We start with an 83-residue minibinder, modelled with one of its strands lying alongside a strand of its target, a Barstar family protein from Victivallis lenta. All structures and binding effects here are computed, not measured.

Here is the target: MERCGILMITTILLRNRRNSMSEIHFFENSLIVEEHMFLGFIQAGDMNKREYLETLKKAFNIPDYFSYNWDALDECLSDLDWDDMDKRRCCLVLYSLPAENKDCSILKEILESPEIKVEKVFIHSELKDRWMRI

And here is the starting design: QDISLEIKFISKDSISVKVYDADGKYLKDSEKIKELAKNKYEVDVSGSGFKLIIDEDKYTIEIINDKGIKVTLNLSQFYSLLQ

Structure prediction before any mutation:
């Protein structure tokens, strides 16, 4: 049986930090994890718009009513009203951005919106230059 | 409550997660791995009071402190990129 063993133990520096602003954080190997956080991970890869939206759906368990467009994502992240997600501190961890710059710009605008309920976005340091340009 | 996780992606379907205490000391897996159900395991993090619940079907890891408070890592997106 060729099931990959996915478990190893890795380190995050846990630091209790309170910030009143929507937060974008860059990281290399470590994440700061706080109680009640739910971390949805977006893996590395060269994903087109649809593939990226499918990954986001799975990262936050967005229900099947999701329409796979940016407006639908914006609405879902503003609601976060399924599976008791509103009782958790939802965060995204990005190891990739959409392949097309136009999609990256839209995603950035959504994630920086004051209307969404995503508390923190952790962006891998390899993506920093691209994130800052868009 | 004070834990550190280092997360490294090894391949499209494999990650490395390491746990360190508040002082930066690496905490090894305990040999006490308890199977809760098919593809679901509980691992004591040696001497820390923390437990990991690993679900290999949902691709999730829950980290539970000595007060029962959880942090959830949802890693399911890695498998979806293969479909």
């Amino acid at each position: 049986m060729e099931r990959c063993g996915i478990l190893m133990i890795t380190t995050i520096l846990l630091r209790n930090r309170r910030n009143s602003m929507s937060e974008i954080h860059f990281f290399e190997n470590s994440l700061i994890v706080e109680e009640h956080m739910f971390l949805g991970f977006i893996q590395a890869g060269d994903m087109n718009k649809r593939e990226y939206l499918e990954t986001l759906k799975k990262a936050f368990n967005i229900p099947d009513y999701f329409s796979y467009n940016w407006d639908a994502l914006d609405e879902c992240l503003s609601d976060l009203d399924w599976d008791d997600m509103d009782k958790r501190r939802c965060c995204l961890v990005l190891y990739s951005l959409p392949a097309e710059n136009k999609d990256c710009s839209i995603l950035k605008e959504i994630l920086e919106s004051p209307e969404i309920k995503v508390e923190k976005v952790f962006i891998h340091s390899e993506l920093k230059d691209r994130w800052m340009r868009i | 409550q004070d834990i550190s996780l280092e997360i490294k992606f090894i391949s499209k379907d494999s990650i490395s997660v390491k746990v360190y205490d508040a002082d930066g000391k690496y905490l090894k897996d305990s040999e006490k791995i308890k199977e809760l159900a098919k593809n679901k395991y509980e691992v004591d993090v040696s001497g820390s009071g923390f437990k990991l619940i690993i679900d290999e079907d949902k691709y999730t890891i829950e980290i539970i402190n000595d007060k029962g408070i959880k942090v959830t890592l949802n890693l399911s997106q890695f498998y979806s990129l293969l479909q």

The binder's Lys70, Thr72 and Asn74 form backbone hydrogen bonds with the target between His36 and Phe41. The binder's Ile7, Leu73 and Leu75 gather around target Phe41, while the loop after binder Asn74 reaches target Gln43 and Lys58. This is our first baseline. Every mutation is on the binder, and a mutant replaces the baseline only if it is predicted to bind better.

We begin with E6M and Q77R, which are predicted to reduce affinity. Binder Glu6 only grazes the target, but Gln77 rests against target Ile42 and Thr55. A longer, charged arginine may fit poorly there, though the mutant cannot be placed reliably enough to tell.

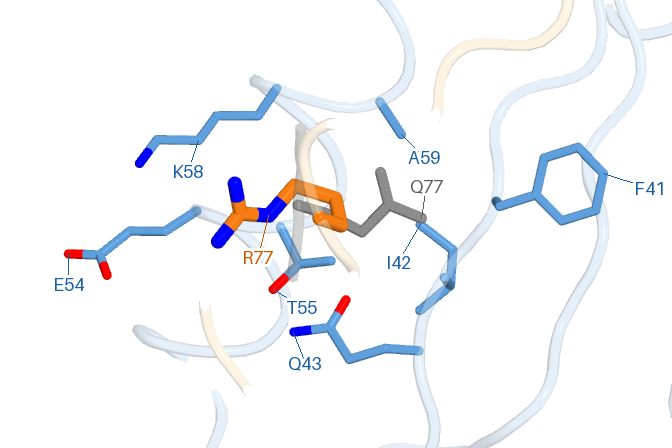
Q77R near target Ile42 and Thr55, with the old side chain gray, the new one orange and target residues blue. Each close-up shows one of several predicted models, with close polar atoms joined by dashes; the text goes by what most predictions agree on, which may be fewer bonds.

With Y26E, Y59K and N74D, the modelled interface binds far worse. Neither binder tyrosine has a steady target contact, whereas Asn74 hydrogen-bonds to target Asn61 and the backbone of Lys58 and Ala59. Aspartate lacks the amide's hydrogen-bond donor, a plausible cause, but the mutant's position is uncertain.

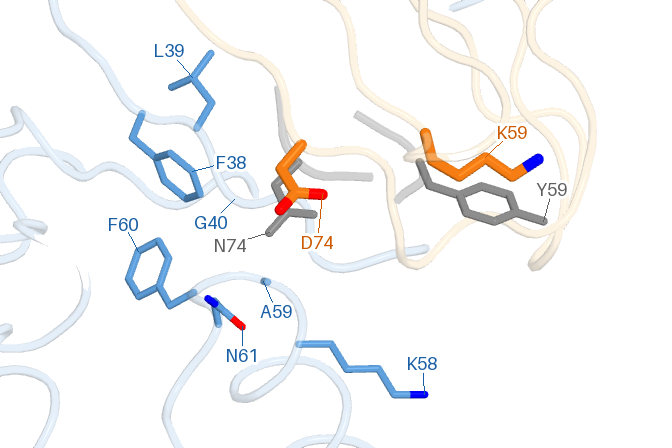
N74D and Y59K, with target Phe38, Lys58, Ala59 and Asn61.

Next come F78Y and S80G, and predicted affinity decreases relative to the baseline. Binder Phe78 and Ser80 lean on target Gln43 and Lys58, respectively. Glycine might loosen this loop, but we have no dependable structure to check.

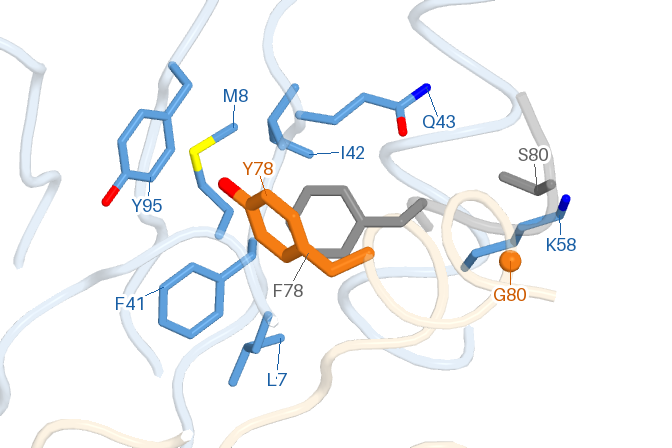
F78Y and S80G near target Gln43 and Lys58.

We try L5I with I61V, and computed binding drops. Binder Leu5 lightly brushes the target around Ile12 and Val33, and Ile61 has no lasting contact. The mutant finds no clear placement, leaving the loss unexplained.

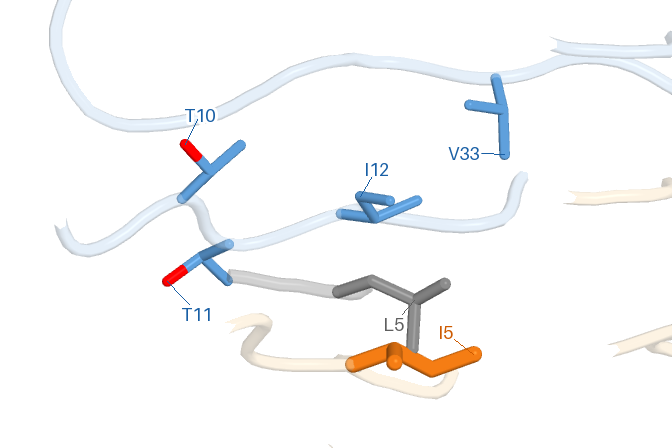
L5I beside target Thr10, Thr11, Ile12 and Val33.

Set against the baseline, the K8L and Y20Q mutant is predicted to bind about equally well. Leucine reaches target Ile6, where lysine has no steady partner, and binder position 20 stays out of contact. The binder shifts, with no evident net benefit.

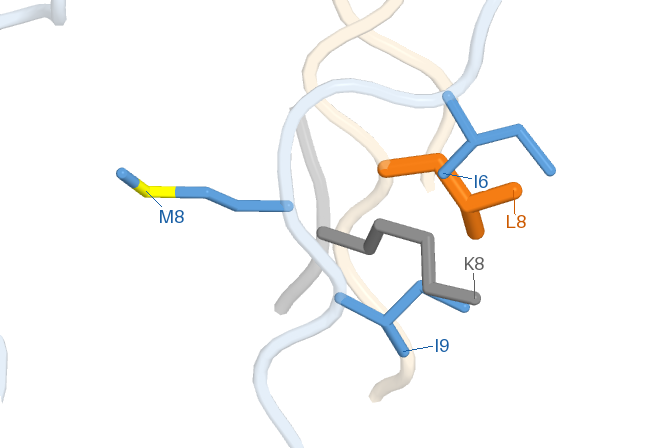
K8L with target Ile6, Met8 and Ile9.

The bottom line on I3Y, S4I and V19F is that predicted binding is essentially unaffected. Binder Ile3 only skims target Ile12, while Tyr3 lies against target Leu14 and bonds to its backbone. The other new residues touch lightly. As the binder moves, its Ile69 loses target His36, perhaps offsetting the gain.

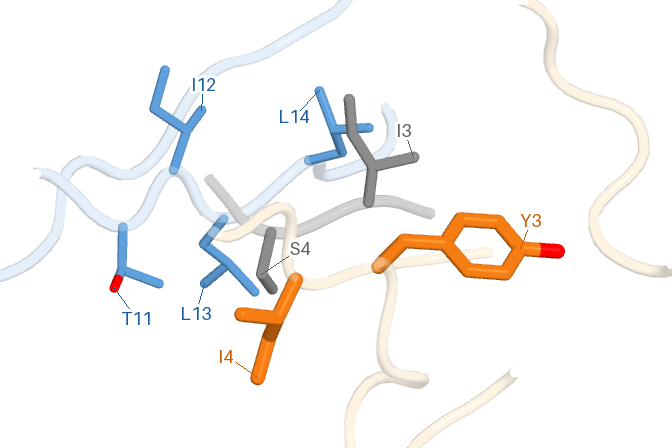
S4I and I3Y along target Thr11 through Leu14.

S16Y with V71F comes out roughly affinity-neutral in the prediction. Binder position 16 stays off the interface. At 71, the larger ring keeps valine's contact with target Val33 and adds Glu34 and Glu35 as the pose changes. More contact, it seems, need not help.

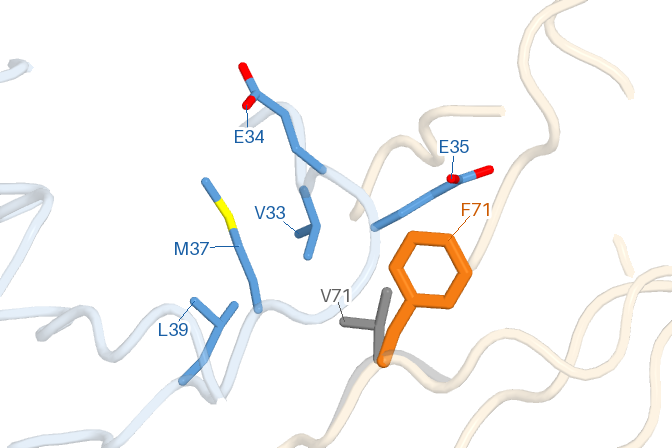
V71F beside target Val33, Glu34 and Glu35.

For L5I, I7L and K8F, the modelled interface binds better, and all three enter the baseline. The binder repositions, and its Ile5, Leu7 and Phe9 gain backbone hydrogen bonds to target Ile12, Thr10 and Met8, respectively. Leu7 keeps target Phe41 and adds Ile12, Phe8 covers target Ile9, and binder Asp2 gains a salt bridge to target Arg15.

So a second binder strand now pairs with the target, plausibly helped by burying these nonpolar side chains. Notice that L5I also appears in an earlier losing mutant; we cannot credit any one mutation.

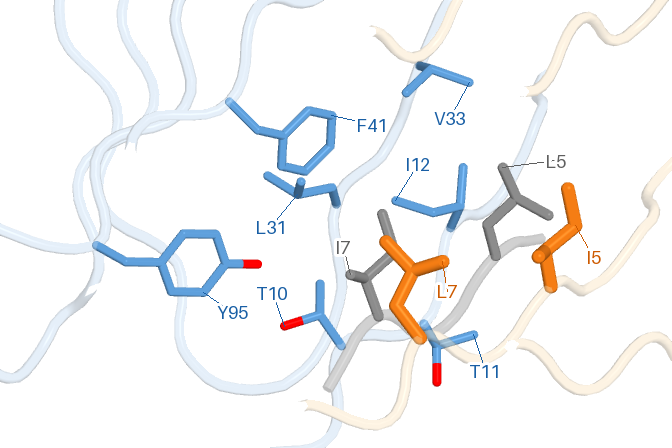
I7L and L5I with target Thr10, Ile12 and Phe41.

Now we put E6M, K70R and Q77R on the binder, and predicted affinity falls far below the baseline. Binder Lys70 pairs with the backbone of target His36, and Gln77 hydrogen-bonds to that of target Phe41. The mutant has no trustworthy pose. E6M and Q77R again travel together, so their effects remain entangled.

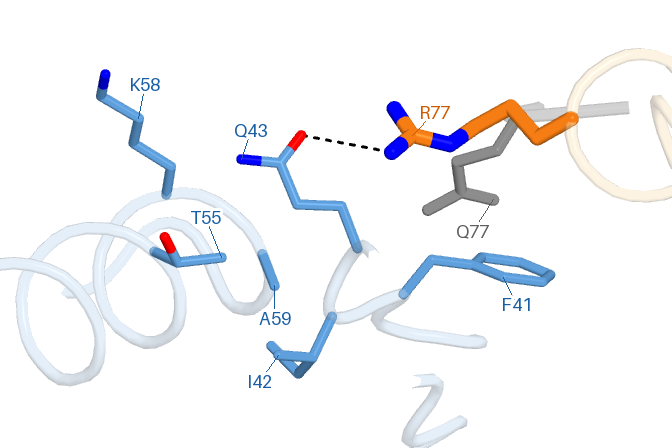
Q77R near target Phe41, Gln43 and Thr55.

We try E6T, F9W and K12H, and modelled binding drops. Binder Phe9 makes backbone bonds to target Leu7 and Met8 and nestles against Met8 and Tyr95; tryptophan makes only glancing contacts. Although Thr6 picks up target Ile9, binder Leu7 loses target Ile12 and Phe41. Perhaps the larger ring pries the strand away.

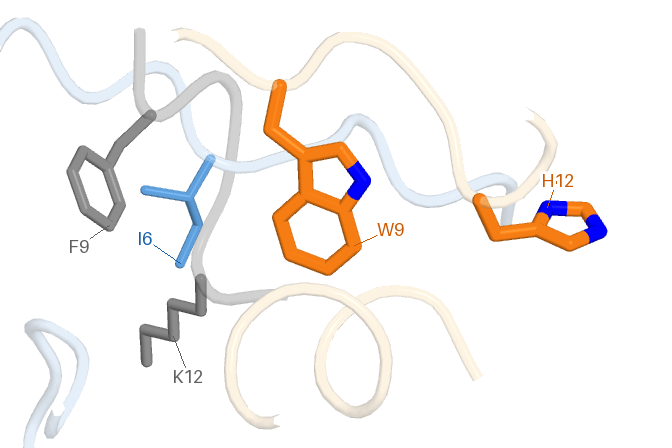
F9W and K12H with target Ile6, the old binder laid onto the new pose.

Compared with the baseline, I69F with N74D is predicted to bind worse. Phe69 keeps target Glu35 and adds Leu14. Asp74 still pairs with the target strand but loses the hydrogen bonds to target Lys58, Ala59 and Asn61, which fits our suspicion that the amide matters.

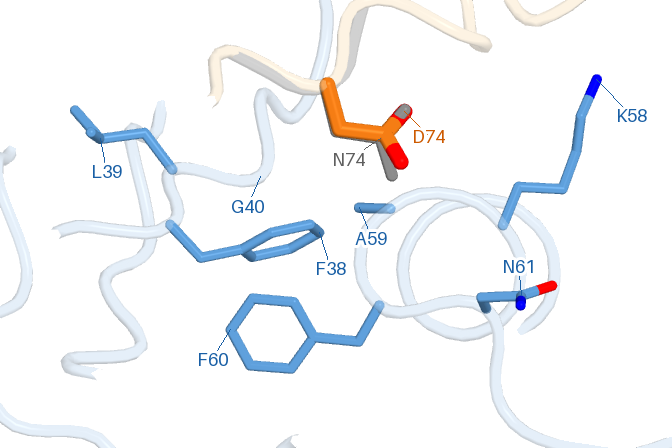
N74D among target Phe38, Lys58, Ala59 and Asn61.

For E6Q and I69N, the upshot is improved predicted binding, and we carry both forward. Binder Gln6 settles against target Thr11, which glutamate only brushes. Asn69 keeps isoleucine's contact with target Glu35, adds a hydrogen bond to it, and touches His36. An amide plausibly suits that acidic neighbour, though either mutation could supply the gain.

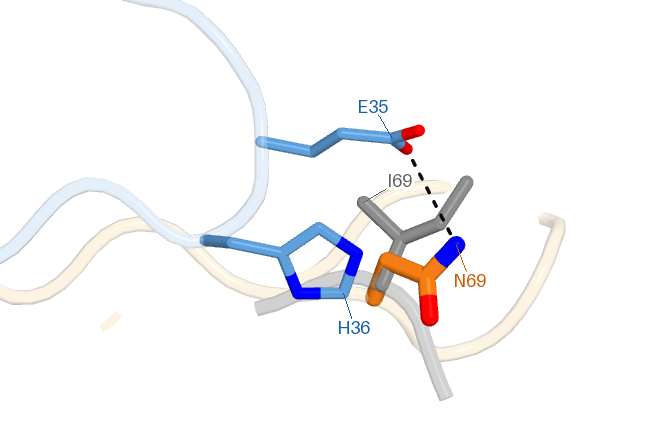
I69N beside target Glu35 and His36.

S76A and Y79F are computed to enhance affinity, and both join the baseline. Binder position 76 trades a hydrogen bond to the backbone of target Lys58 for packing against that residue, perhaps because a methyl group suits lysine's hydrocarbon stem. Position 79 has no steady target contact either way, while binder Gln6 gains target Ile9. Again, the credit cannot be divided.

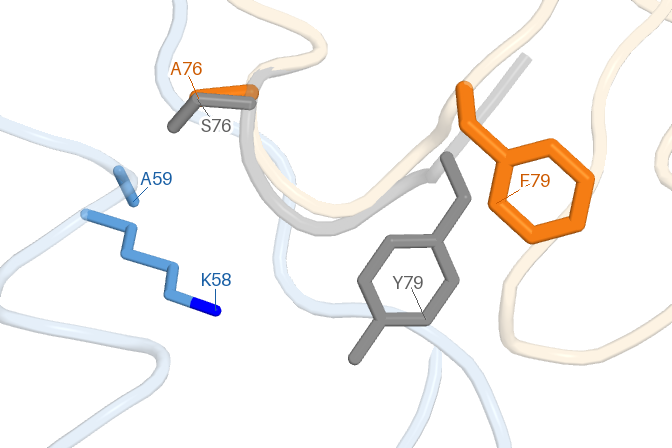
S76A and Y79F with target Lys58 and Ala59.

With I3L and F50Y, the interface is expected to bind worse. Binder position 3 remains marginal, and either ring at 50 meets target Leu14. Elsewhere, binder Gln6 loses target Ile9 and binder Val71 loses target Met37, so the cost may be indirect.

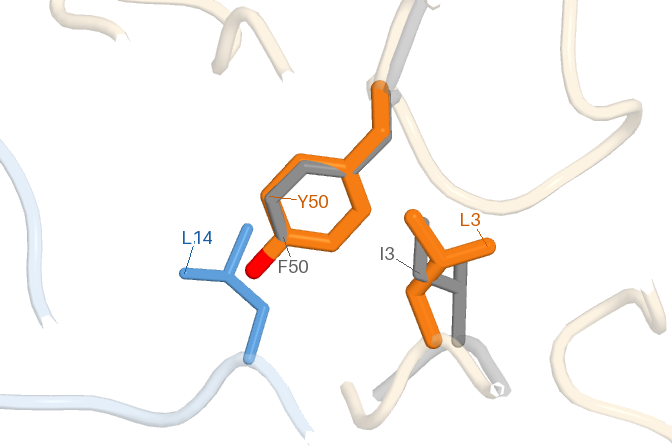
I3L and F50Y around target Leu14.

Next are I5L, F8K and N74D, and predicted affinity decreases sharply. Two of these restore starting residues, removing the binder ring that covers target Ile6 and Ile9, and the third removes the Asn74 amide. Both paired strands may suffer, though no reliable pose emerges.

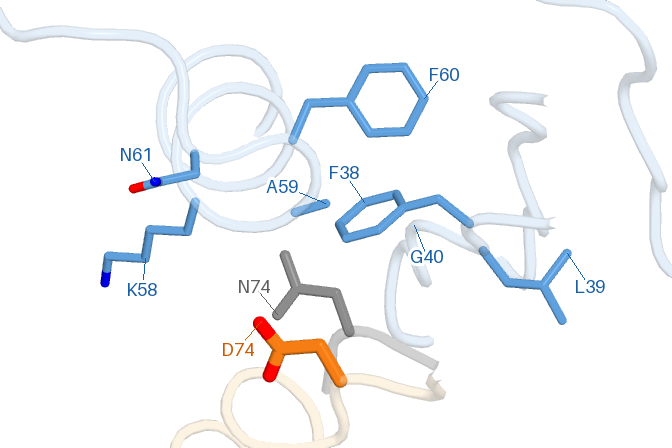
N74D with target Phe38, Leu39, Lys58 and Ala59.

We try I3L, F78L and S80A, and computed binding drops steeply. Binder Leu3 gains a backbone bond to target Leu14, and position 78 moves from target Gln43 to Phe41 and Tyr95. Meanwhile, binder Leu7, Phe8 and Phe9 lose target Ile12, Ile6 and Tyr95, respectively, suggesting that the rearrangement costs the first strand useful packing.

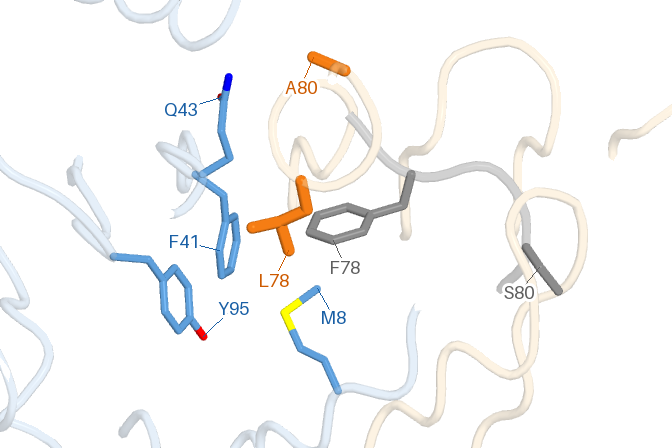
F78L and S80A with target Phe41, Gln43 and Tyr95, the old binder laid onto the new pose.

Judged against the baseline, S30K with V43I has far worse predicted binding. Neither binder position steadily touches the target, before or after, so the contacts do not explain this one.

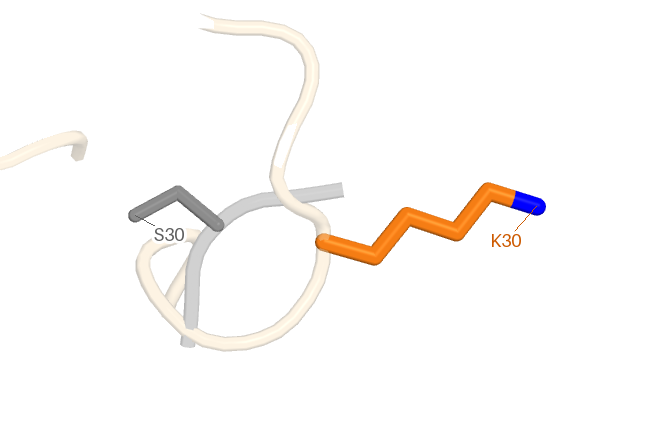
S30K, with no target residue close enough to draw.

The verdict on N69Q, N74R and F78E is much poorer predicted binding. Binder Gln69 loses asparagine's hydrogen bond to target Glu35, and Glu78 gives up the ring's contact with target Gln43. Arg74 keeps the strand pairing and bonds to target Asn61, but no longer to the Ala59 backbone. Any of these losses could contribute.

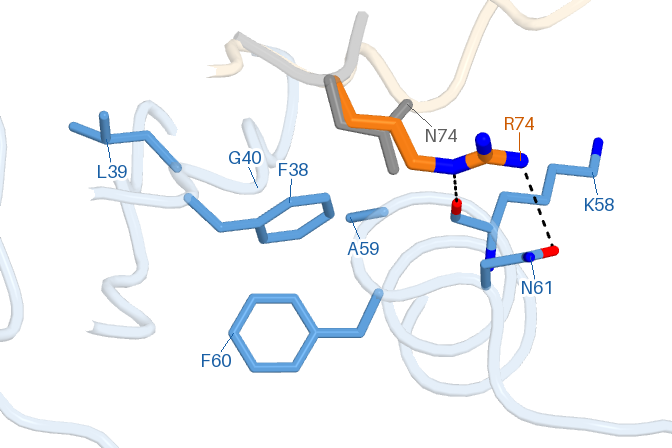
N74R among target Phe38, Lys58, Ala59 and Asn61.

I10V with L73P is predicted to reduce affinity greatly. Binder Ile10 touches target Gly5, and Leu73 sits against target Leu39 and Phe41. Proline would shrink that hydrophobic contact and likely distort the paired strand, although the mutant cannot be positioned with confidence.

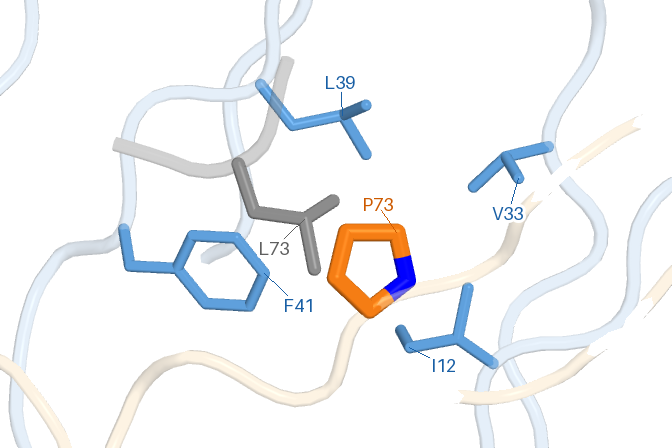
L73P near target Leu39 and Phe41, the mutant laid onto the earlier design's pose.

Our best design therefore carries L5I, E6Q, I7L, K8F, I69N, S76A and Y79F. It is predicted to bind far better than the start, with a confidently modelled interface.

Here is its sequence: QDISIQLFFISKDSISVKVYDADGKYLKDSEKIKELAKNKYEVDVSGSGFKLIIDEDKYTIEIINDKGNKVTLNLAQFFSLLQ

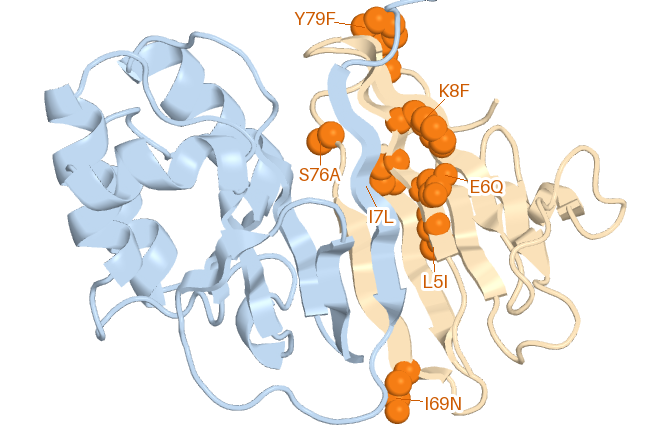
The final complex, with the target pale blue, the binder pale orange and side chains that differ from the start as orange spheres.

So what does this target want? The predictions favor two paired strands: binder positions 5 to 9 along target Leu7 to Ile12, and binder positions 70 to 74 along target His36 to Phe41. They favor nonpolar side chains around that pairing, with binder Leu7, Leu73 and Leu75 on target Phe41, binder Phe8 over target Ile6 and Ile9, and binder Phe9 against target Met8 and Tyr95.

They also favor neutral amides: binder Gln6 by target Thr11, Asn69 bonding to target Glu35, and Asn74 and Gln77 bonding to the target's backbone. In the binder's loop, they favor a small alanine at 76 and phenylalanine at 78. They weigh against charge at binder positions 74, 77 and 78, tryptophan at 9 and proline at 73, with the caution that each of these is seen only alongside other mutations.